# Sequence changes in a nanobody designed against TatD DNase domain containing 3

The target is TatD DNase domain containing 3: MRVQFGVDVAFGLHPLFLAQHVPEHLALLAHYLATQRPVAVGECGLDFFVPGLDQAQQEELLLAQLKLARHFDLPVILHIRRSQDRVLKCLRQVRVRGGIAHAFNGSEQQAQAFIDLGFCLGFGGAMTYPGSQRIRRLAANLPLSAIVLETDAPDMVPVWAPDVANVPLNLLRFAEELAVLRQLPLAEVAQATTLNARRVLPGLHVE

The starting nanobody, numbered sequentially along its chain: DVQLQASGGGSVQAGGSLRLSCVASQNFSEFDEPGWYRQVPGSQRERVALILNGRTYYAGSVEGRFTISRDNAKNSIYLQMNNLKPEDSAVYYCRADNRKAYWGQGTQVTVSS

The predicted pose of the binder on its target:
């Protein structure tokens, strides 16, 4: 699976497509990681919400991709759905440099555990809905250095440009909401989340 | 394993001043977003003052009356509170982040009319 970050890409095997993955896909992934110089391995992870997906097979696939990320010294972009503690267990078994917990929704304790392992937490459109009280409380209270903003596209990941004129309108809207939640100027929030993204995705091409 | 120790609270008449101190057990230069928060019983904690990227930010209710400052050599932040009002009565907590949020134990401020 290929995910685009402007001119940057990530490669990974997503758990929702578990039935479509064959053993040769890991070898192909390793080949692309070696030859294409992506910014991250991902999206990869665990989805324990969708019925009919074998949890043990998902974990094996995740662990294999974490080993590739460690080997190539690449950050990971994680898919986590009702699987936070099991993903954390996998990350402790196969240590990687860090990355992004995409579309994070969990407890503050779980958020801190990901942060301790070198991850930033991704926040996007769900943060803009008043009914998303847990997500909004996390965005308001977590260390600002742990937050990255995400677009709302299905293949989206954090994309930051230094020039405000090139920022997608939905991402600007999410930055404005984060600024309200944190009671900080938009410029401070935009700067912090941009620096966070560059720190956890050091290969990110920013123009 | 970072400890923050808040002190300097007490009782004062309206219009008076207090200075709060918060001392960290480790080098404060490693912390982002040092700040002061307060809580009245039955309410959520609210941010009163913050330092971010060398700039200071204040809640509207205290702007012009409170000043946050930082002394990295002493691993401390301070809150100078002038022209205190009864509505400033609360337990005041310091917070600092270094990829983890650390909280002080709080110090009571009581302002009588």
């Amino acid at each position: 699976m290929r995910v685009q970050f402007g001119v940057d890409v990530a490669f990974g095997l997503h758990p929702l497509f578990l039935a479509q993955h064959v053993p040769e896909h890991l070898a192909l992934l390793a080949h692309y990681l070696a030859t294409q110089r992506p910014v991250a391995v991902g999206e990869c992870g665990l989805d324990f919400f969708v019925p009919g997906l074998d949890q043990a097979q998902q974990e094996e696939l995740l662990l294999a991709q974490l080993k590739l990320a460690r080997h190539f010294d690449l950050p990971v972009i994680l898919h986590i759905r009702r699987s936070q503690d099991r993903v954390l267990k996998c990350l402790r078994q196969v240590r990687v440099r860090g990355g992004i917990a995409h579309a994070f929704n969990g407890s503050e304790q779980q958020a801190q555990a990901f942060i301790d392992l070198g991850f930033c937490l991704g926040f996007g459109g769900a943060m803009t809905y008043p009914g998303s009280q847990r997500i909004r409380r996390l965005a308001a209270n977590l260390p600002l250095s742990a937050i990255v903003l995400e677009t709302d596209a299905p293949d989206m990941v954090p994309v930051w440009a230094p020039d405000v004129a090139n920022v997608p309108l939905n991402l600007l809207r999410f930055a404005e909401e984060l600024a309200v939640l944190r009671q900080l100027p938009l410029a401070e929030v935009a700067q912090a989340t941009t620096l966070n993204a560059r720190r956890v995705l050091p290969g990110l091409h920013v123009e | 394993d970072v400890q923050l120790q808040a002190s300097g609270g007490g009782s004062v008449q309206a219009g008076g001043s207090l200075r709060l101190s918060c001392v960290a057990s480790q080098n404060f230069s490693e912390f982002d977003e040092p700040g002061w928060y307060r809580q009245v019983p039955g309410s959520q904690r609210e941010r009163v003052a913050l330092i971010l990227n060398g700039r200071t930010y204040y809640a509207g209710s205290v702007e012009g009356r409170f000043t946050i400052s930082r002394d990295n050599a002493k691993n401390s932040i301070y809150l100078q509170m002038n022209n205190l009002k009864p509505e400033d009565s609360a337990v005041y907590y310091c917070r600092a982040d270094n990829r983890k949020a650390y909280w002080g134990q709080g110090t009571q401020v009581t302002v009588s009319s």

All structures and effects on binding described here are computed predictions, not measurements.

1. The first change is Y57I, in the binder's CDR2. In the starting design, which is the initial reference, Y57 lies against target L184, P185 and E188 and hydrogen-bonds to E188. Compared with the reference, the variant is predicted to bind more weakly and is set aside. It has no reliable placement on the target. Isoleucine lacks both the ring and the hydroxyl, and either loss may matter.

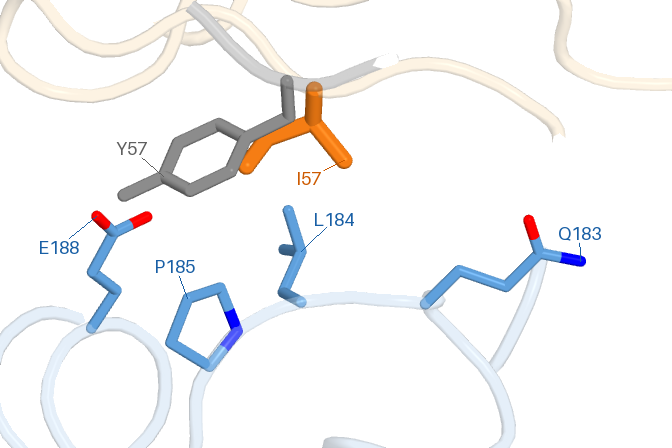
Y57I beside target Q183, L184, P185 and E188, with the old side chain gray, the new one orange and target residues blue. In every panel, a dashed line is a polar contact in that particular model; the text goes by what most predictions agree on, which may be fewer bonds.

2. Y57H puts a smaller, polar ring in place of the same tyrosine, which contacts target L184, P185 and E188. Due to this change, the predicted interaction is undermined, and Y57 stays. The binding arrangement is again uncertain. Histidine can form hydrogen bonds, but may be too short to cover this patch and reach E188 as tyrosine does.

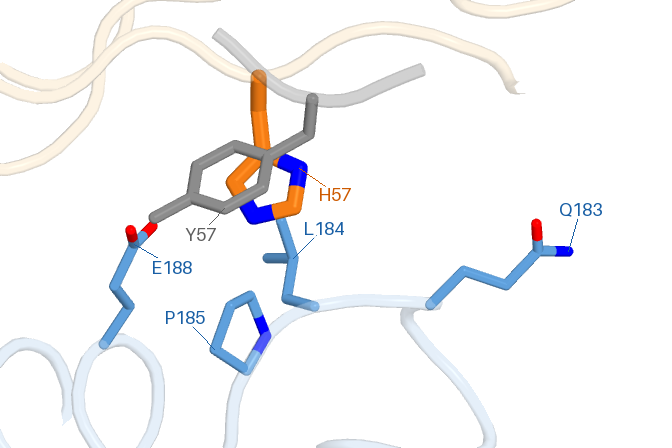
Y57H beside target Q183, L184, P185 and E188.

3. R95Y replaces a CDR3 arginine that hydrogen-bonds to the backbone of target N141 and sits near the like charge of target R182. The change is worth a look because it impairs predicted binding, and it is dropped. No dependable complex emerges. Arginine's reach and hydrogen bond plausibly outweigh any repulsion.

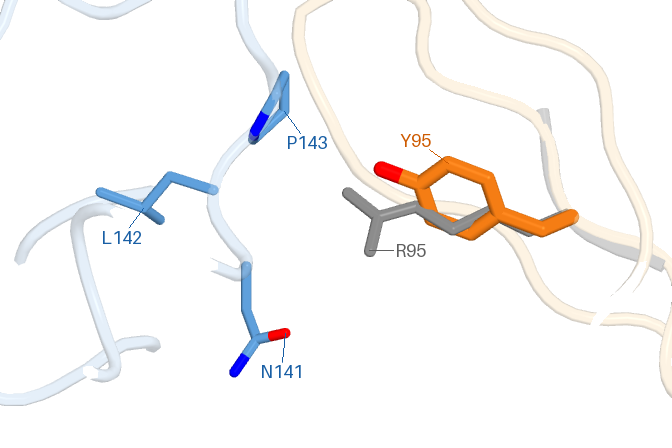
R95Y, superimposed on the reference pose, with target N141, L142 and P143.

4. A101G removes a CDR3 methyl group that only grazes target P143. The effect on predicted binding is negative, so alanine remains. The variant cannot be placed with confidence. So small a contact hardly explains the result, although glycine may make the loop too flexible.

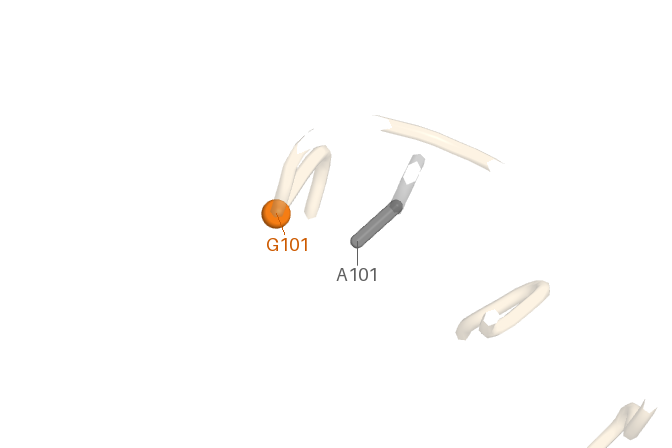
A101G, superimposed on the reference pose, with no target residue near enough to draw.

5. K100R exchanges a CDR3 lysine, which rests against target Q112, for arginine. Introducing it brings an improvement in predicted binding, and the variant becomes the reference. R100 keeps the Q112 contact and adds a salt bridge to target D116. Since the charge is unchanged, the benefit probably comes from arginine's longer reach and broader charged group.

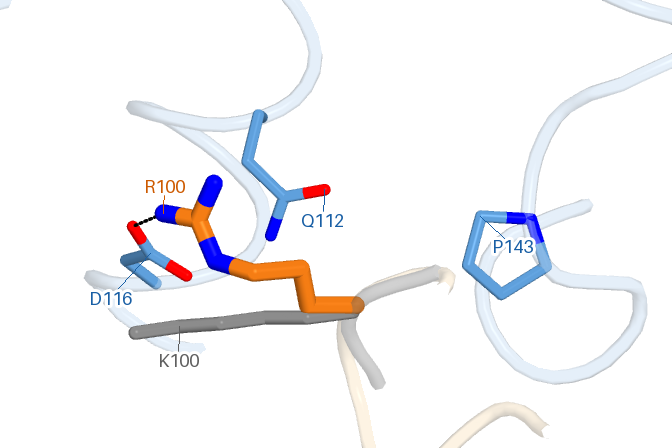
K100R with target Q112, D116 and P143.

6. A101F puts a large aromatic ring on the alanine that brushes target P143. What this does to predicted binding is weaken it greatly, and the change is discarded. The new contacts cannot be assigned reliably, but a bulky, rigid ring may crowd the target or distort CDR3.

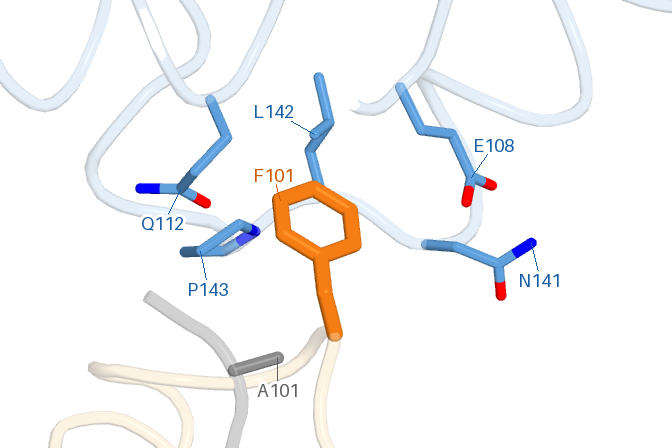
A101F, superimposed on the reference pose, with target E108, Q112, N141, L142 and P143.

7. D97S replaces a CDR3 aspartate lying against target P143 with a small, neutral residue. Against the reference, the variant is predicted to bind more tightly, and it is carried forward. S97 still touches P143, the backbone of binder N98 gains a hydrogen bond to target S145, and binder R99 is no longer close to the like charge of target R199. The benefit may therefore lie in how the neighbouring loop settles.

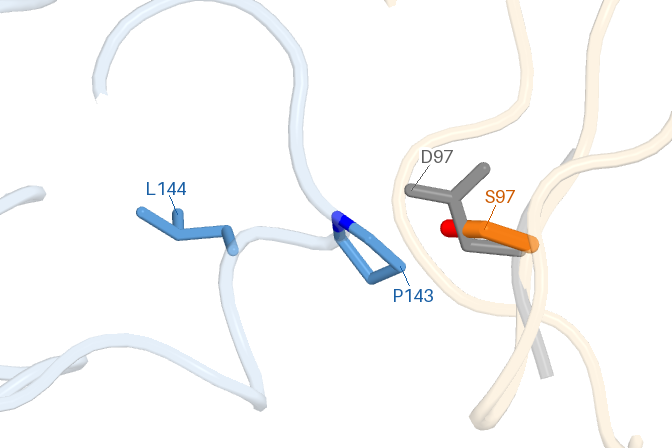
D97S with target P143 and L144.

8. A101L enlarges the alanine that now lightly touches target Q112 and P143. With this change, the predicted strength of the interaction is essentially undisturbed, and the reference stands. L101 packs against P143, but hydrogen bonds are lost from the binder's N98 backbone to target S145 and from binder R99 to the target's D116 backbone. Gain and losses may cancel, with leucine fitting more easily than the larger phenylalanine.

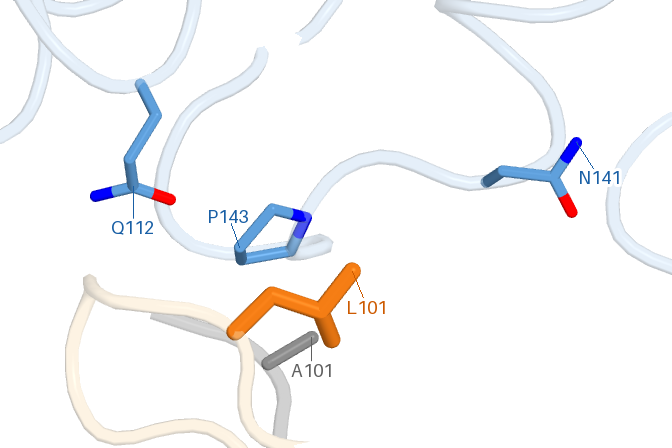
A101L with target Q112, N141 and P143.

9. E33L alters a CDR1 glutamate that contacts target L144, hydrogen-bonds to its backbone and forms a salt bridge with target R182. The change deserves attention because it severely impairs predicted binding, and E33 is retained. The variant finds no convincing position on the target. Leucine could supply packing but neither polar interaction, which suggests that the carboxylate is what matters.

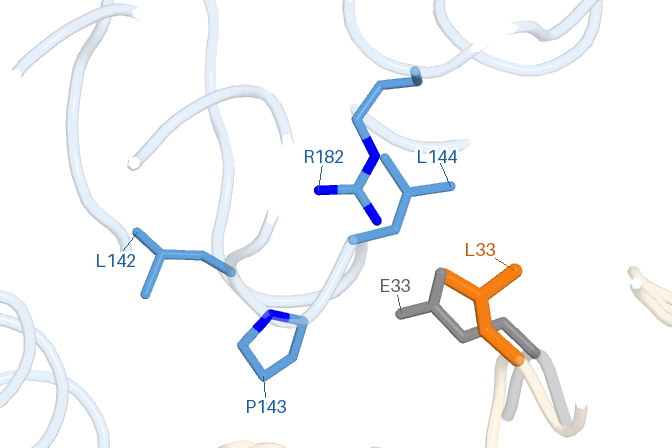
E33L, superimposed on the reference pose, with target L142, P143, L144 and R182.

10. F28L changes a CDR1 phenylalanine that has no consistent contact with the target. The effect on predicted binding is about neutral, and the change is not kept. Leucine makes no consistent contact either, which probably explains why either hydrophobic residue serves.

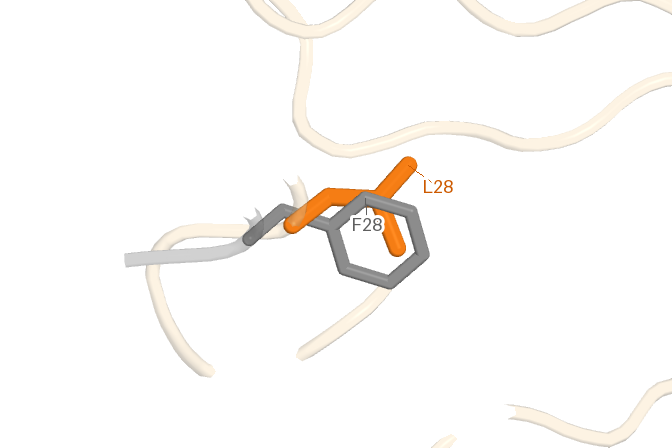
F28L, with no target residue near enough to draw.

11. P34M replaces the CDR1 proline next to binder E33, a proline with no stable target contact. Introducing methionine yields an improvement in predicted binding and a new reference. M34 also lacks a stable contact, and three binder interactions disappear: the N53 hydrogen bond to target E188, S97 packing against target P143, and the R99 hydrogen bond to the target's D116 backbone. The contacts do not explain the gain. Removing proline's backbone constraint is one possible cause.

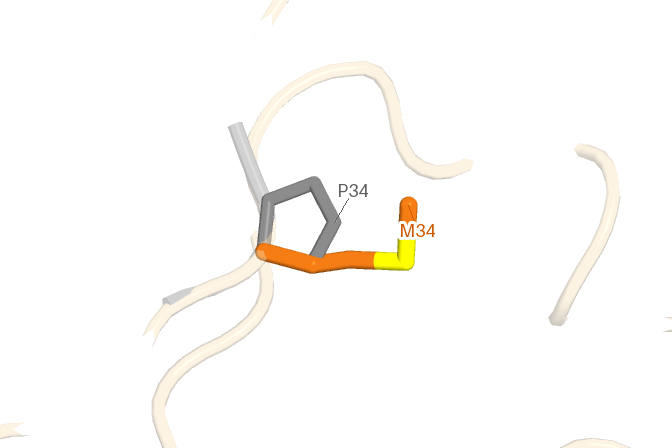
P34M, with no target residue near enough to draw.

12. D32V in CDR1 and N98Y in CDR3 are made together. Binder D32 skims target S145, while the backbone of binder N98 hydrogen-bonds to it. What the pair does to predicted binding is strengthen it, and both enter the reference. V32 has no persistent target contact, whereas Y98 keeps the backbone bond and adds packing against S145. That packing or the removal of a negative charge could help, but neither change is tested alone.

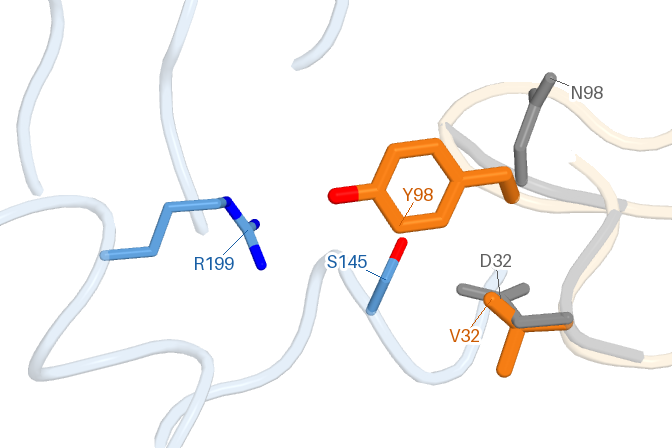
N98Y and D32V with target S145 and R199.

13. R99K changes a CDR3 arginine whose backbone hydrogen-bonds to target Q112 and whose charge is once more near target R199. Variant and reference are predicted to bind about equally, so R99 stays. K99 reproduces both features, as is reasonable when the bond uses the backbone and the charge is conserved.

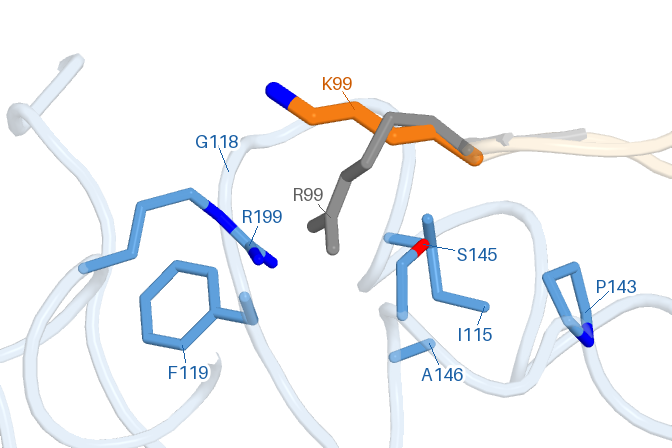
R99K with target I115, G118, F119, P143, S145, A146 and R199.

14. Y57W and R99E are combined. Binder Y57 covers target L184, P185 and E188 and hydrogen-bonds to E188, while binder R99 bonds through its backbone to target Q112 and lies near target R199. Due to the pair, the predicted interaction is badly undermined, and neither change is kept. No trustworthy arrangement is obtained. Tryptophan may fit the tyrosine site poorly, and glutamate, though complementary to R199, may be repelled by target D116. The two contributions cannot be separated.

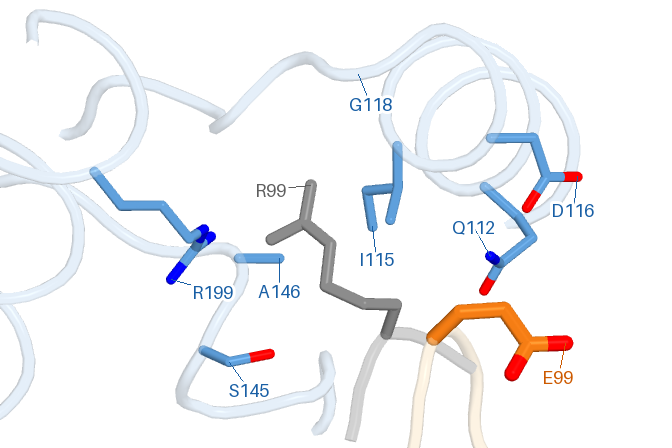
R99E, superimposed on the reference pose, with target Q112, I115, D116, G118, S145, A146 and R199.

15. L50P replaces a CDR2 leucine in glancing contact with target L184. The change is instructive because it sharply impairs predicted binding, and it is rejected. P50 packs against L184. Binder R47, in the framework, loses its hydrogen bond to the backbone of target Q183, gains one to that of target A140, and presses against the like-charged target R182. Proline may distort the local strand, and the new repulsion may add to the cost.

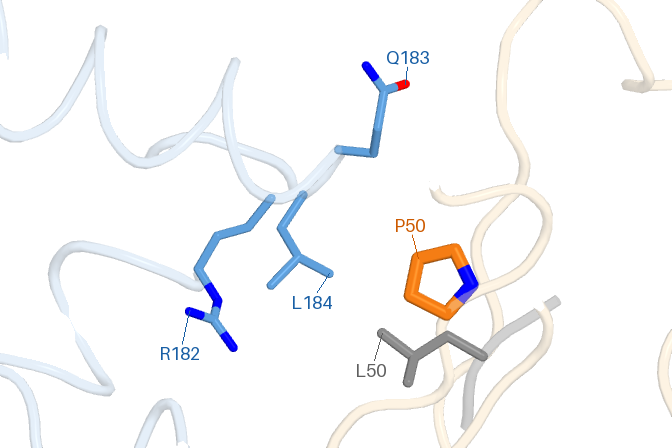
L50P with target R182, Q183 and L184.

The best design is that of trial 12, which carries D32V, P34M, D97S, N98Y and K100R. It is predicted to bind far better than the starting nanobody, with a confidently modelled interface.

Its sequence is: DVQLQASGGGSVQAGGSLRLSCVASQNFSEFVEMGWYRQVPGSQRERVALILNGRTYYAGSVEGRFTISRDNAKNSIYLQMNNLKPEDSAVYYCRASYRRAYWGQGTQVTVSS

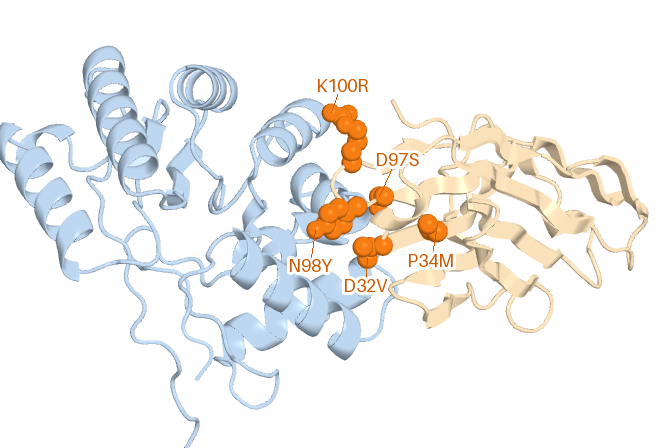
The final complex, with the target pale blue, the binder pale orange and side chains that differ from the start as orange spheres.

The predictions favor a binder that pairs with the target's charged side chains and exposed backbone while covering its small hydrophobic patches. Binder position 33 is best served by glutamate, facing target L144 and R182, and position 57 by tyrosine, over target L184, P185 and E188. Arginine is favored at binder position 95, for the backbone of target N141, and at 100, for target Q112 and D116. Three binder residues that are never varied also carry the modelled interface: R47 bonds to the backbone of target R182 and Q183, L52 contacts target L144, L184 and E188, and R55 forms a salt bridge with E188.

Around these, the predictions favor binder S97 and M34, and V32 and Y98 as a pair, while tolerating leucine at 28 or 101 and lysine at 99. They argue against leucine at 33, proline at 50, isoleucine or histidine at 57, tyrosine at 95, glycine or phenylalanine at 101, and W57 combined with E99.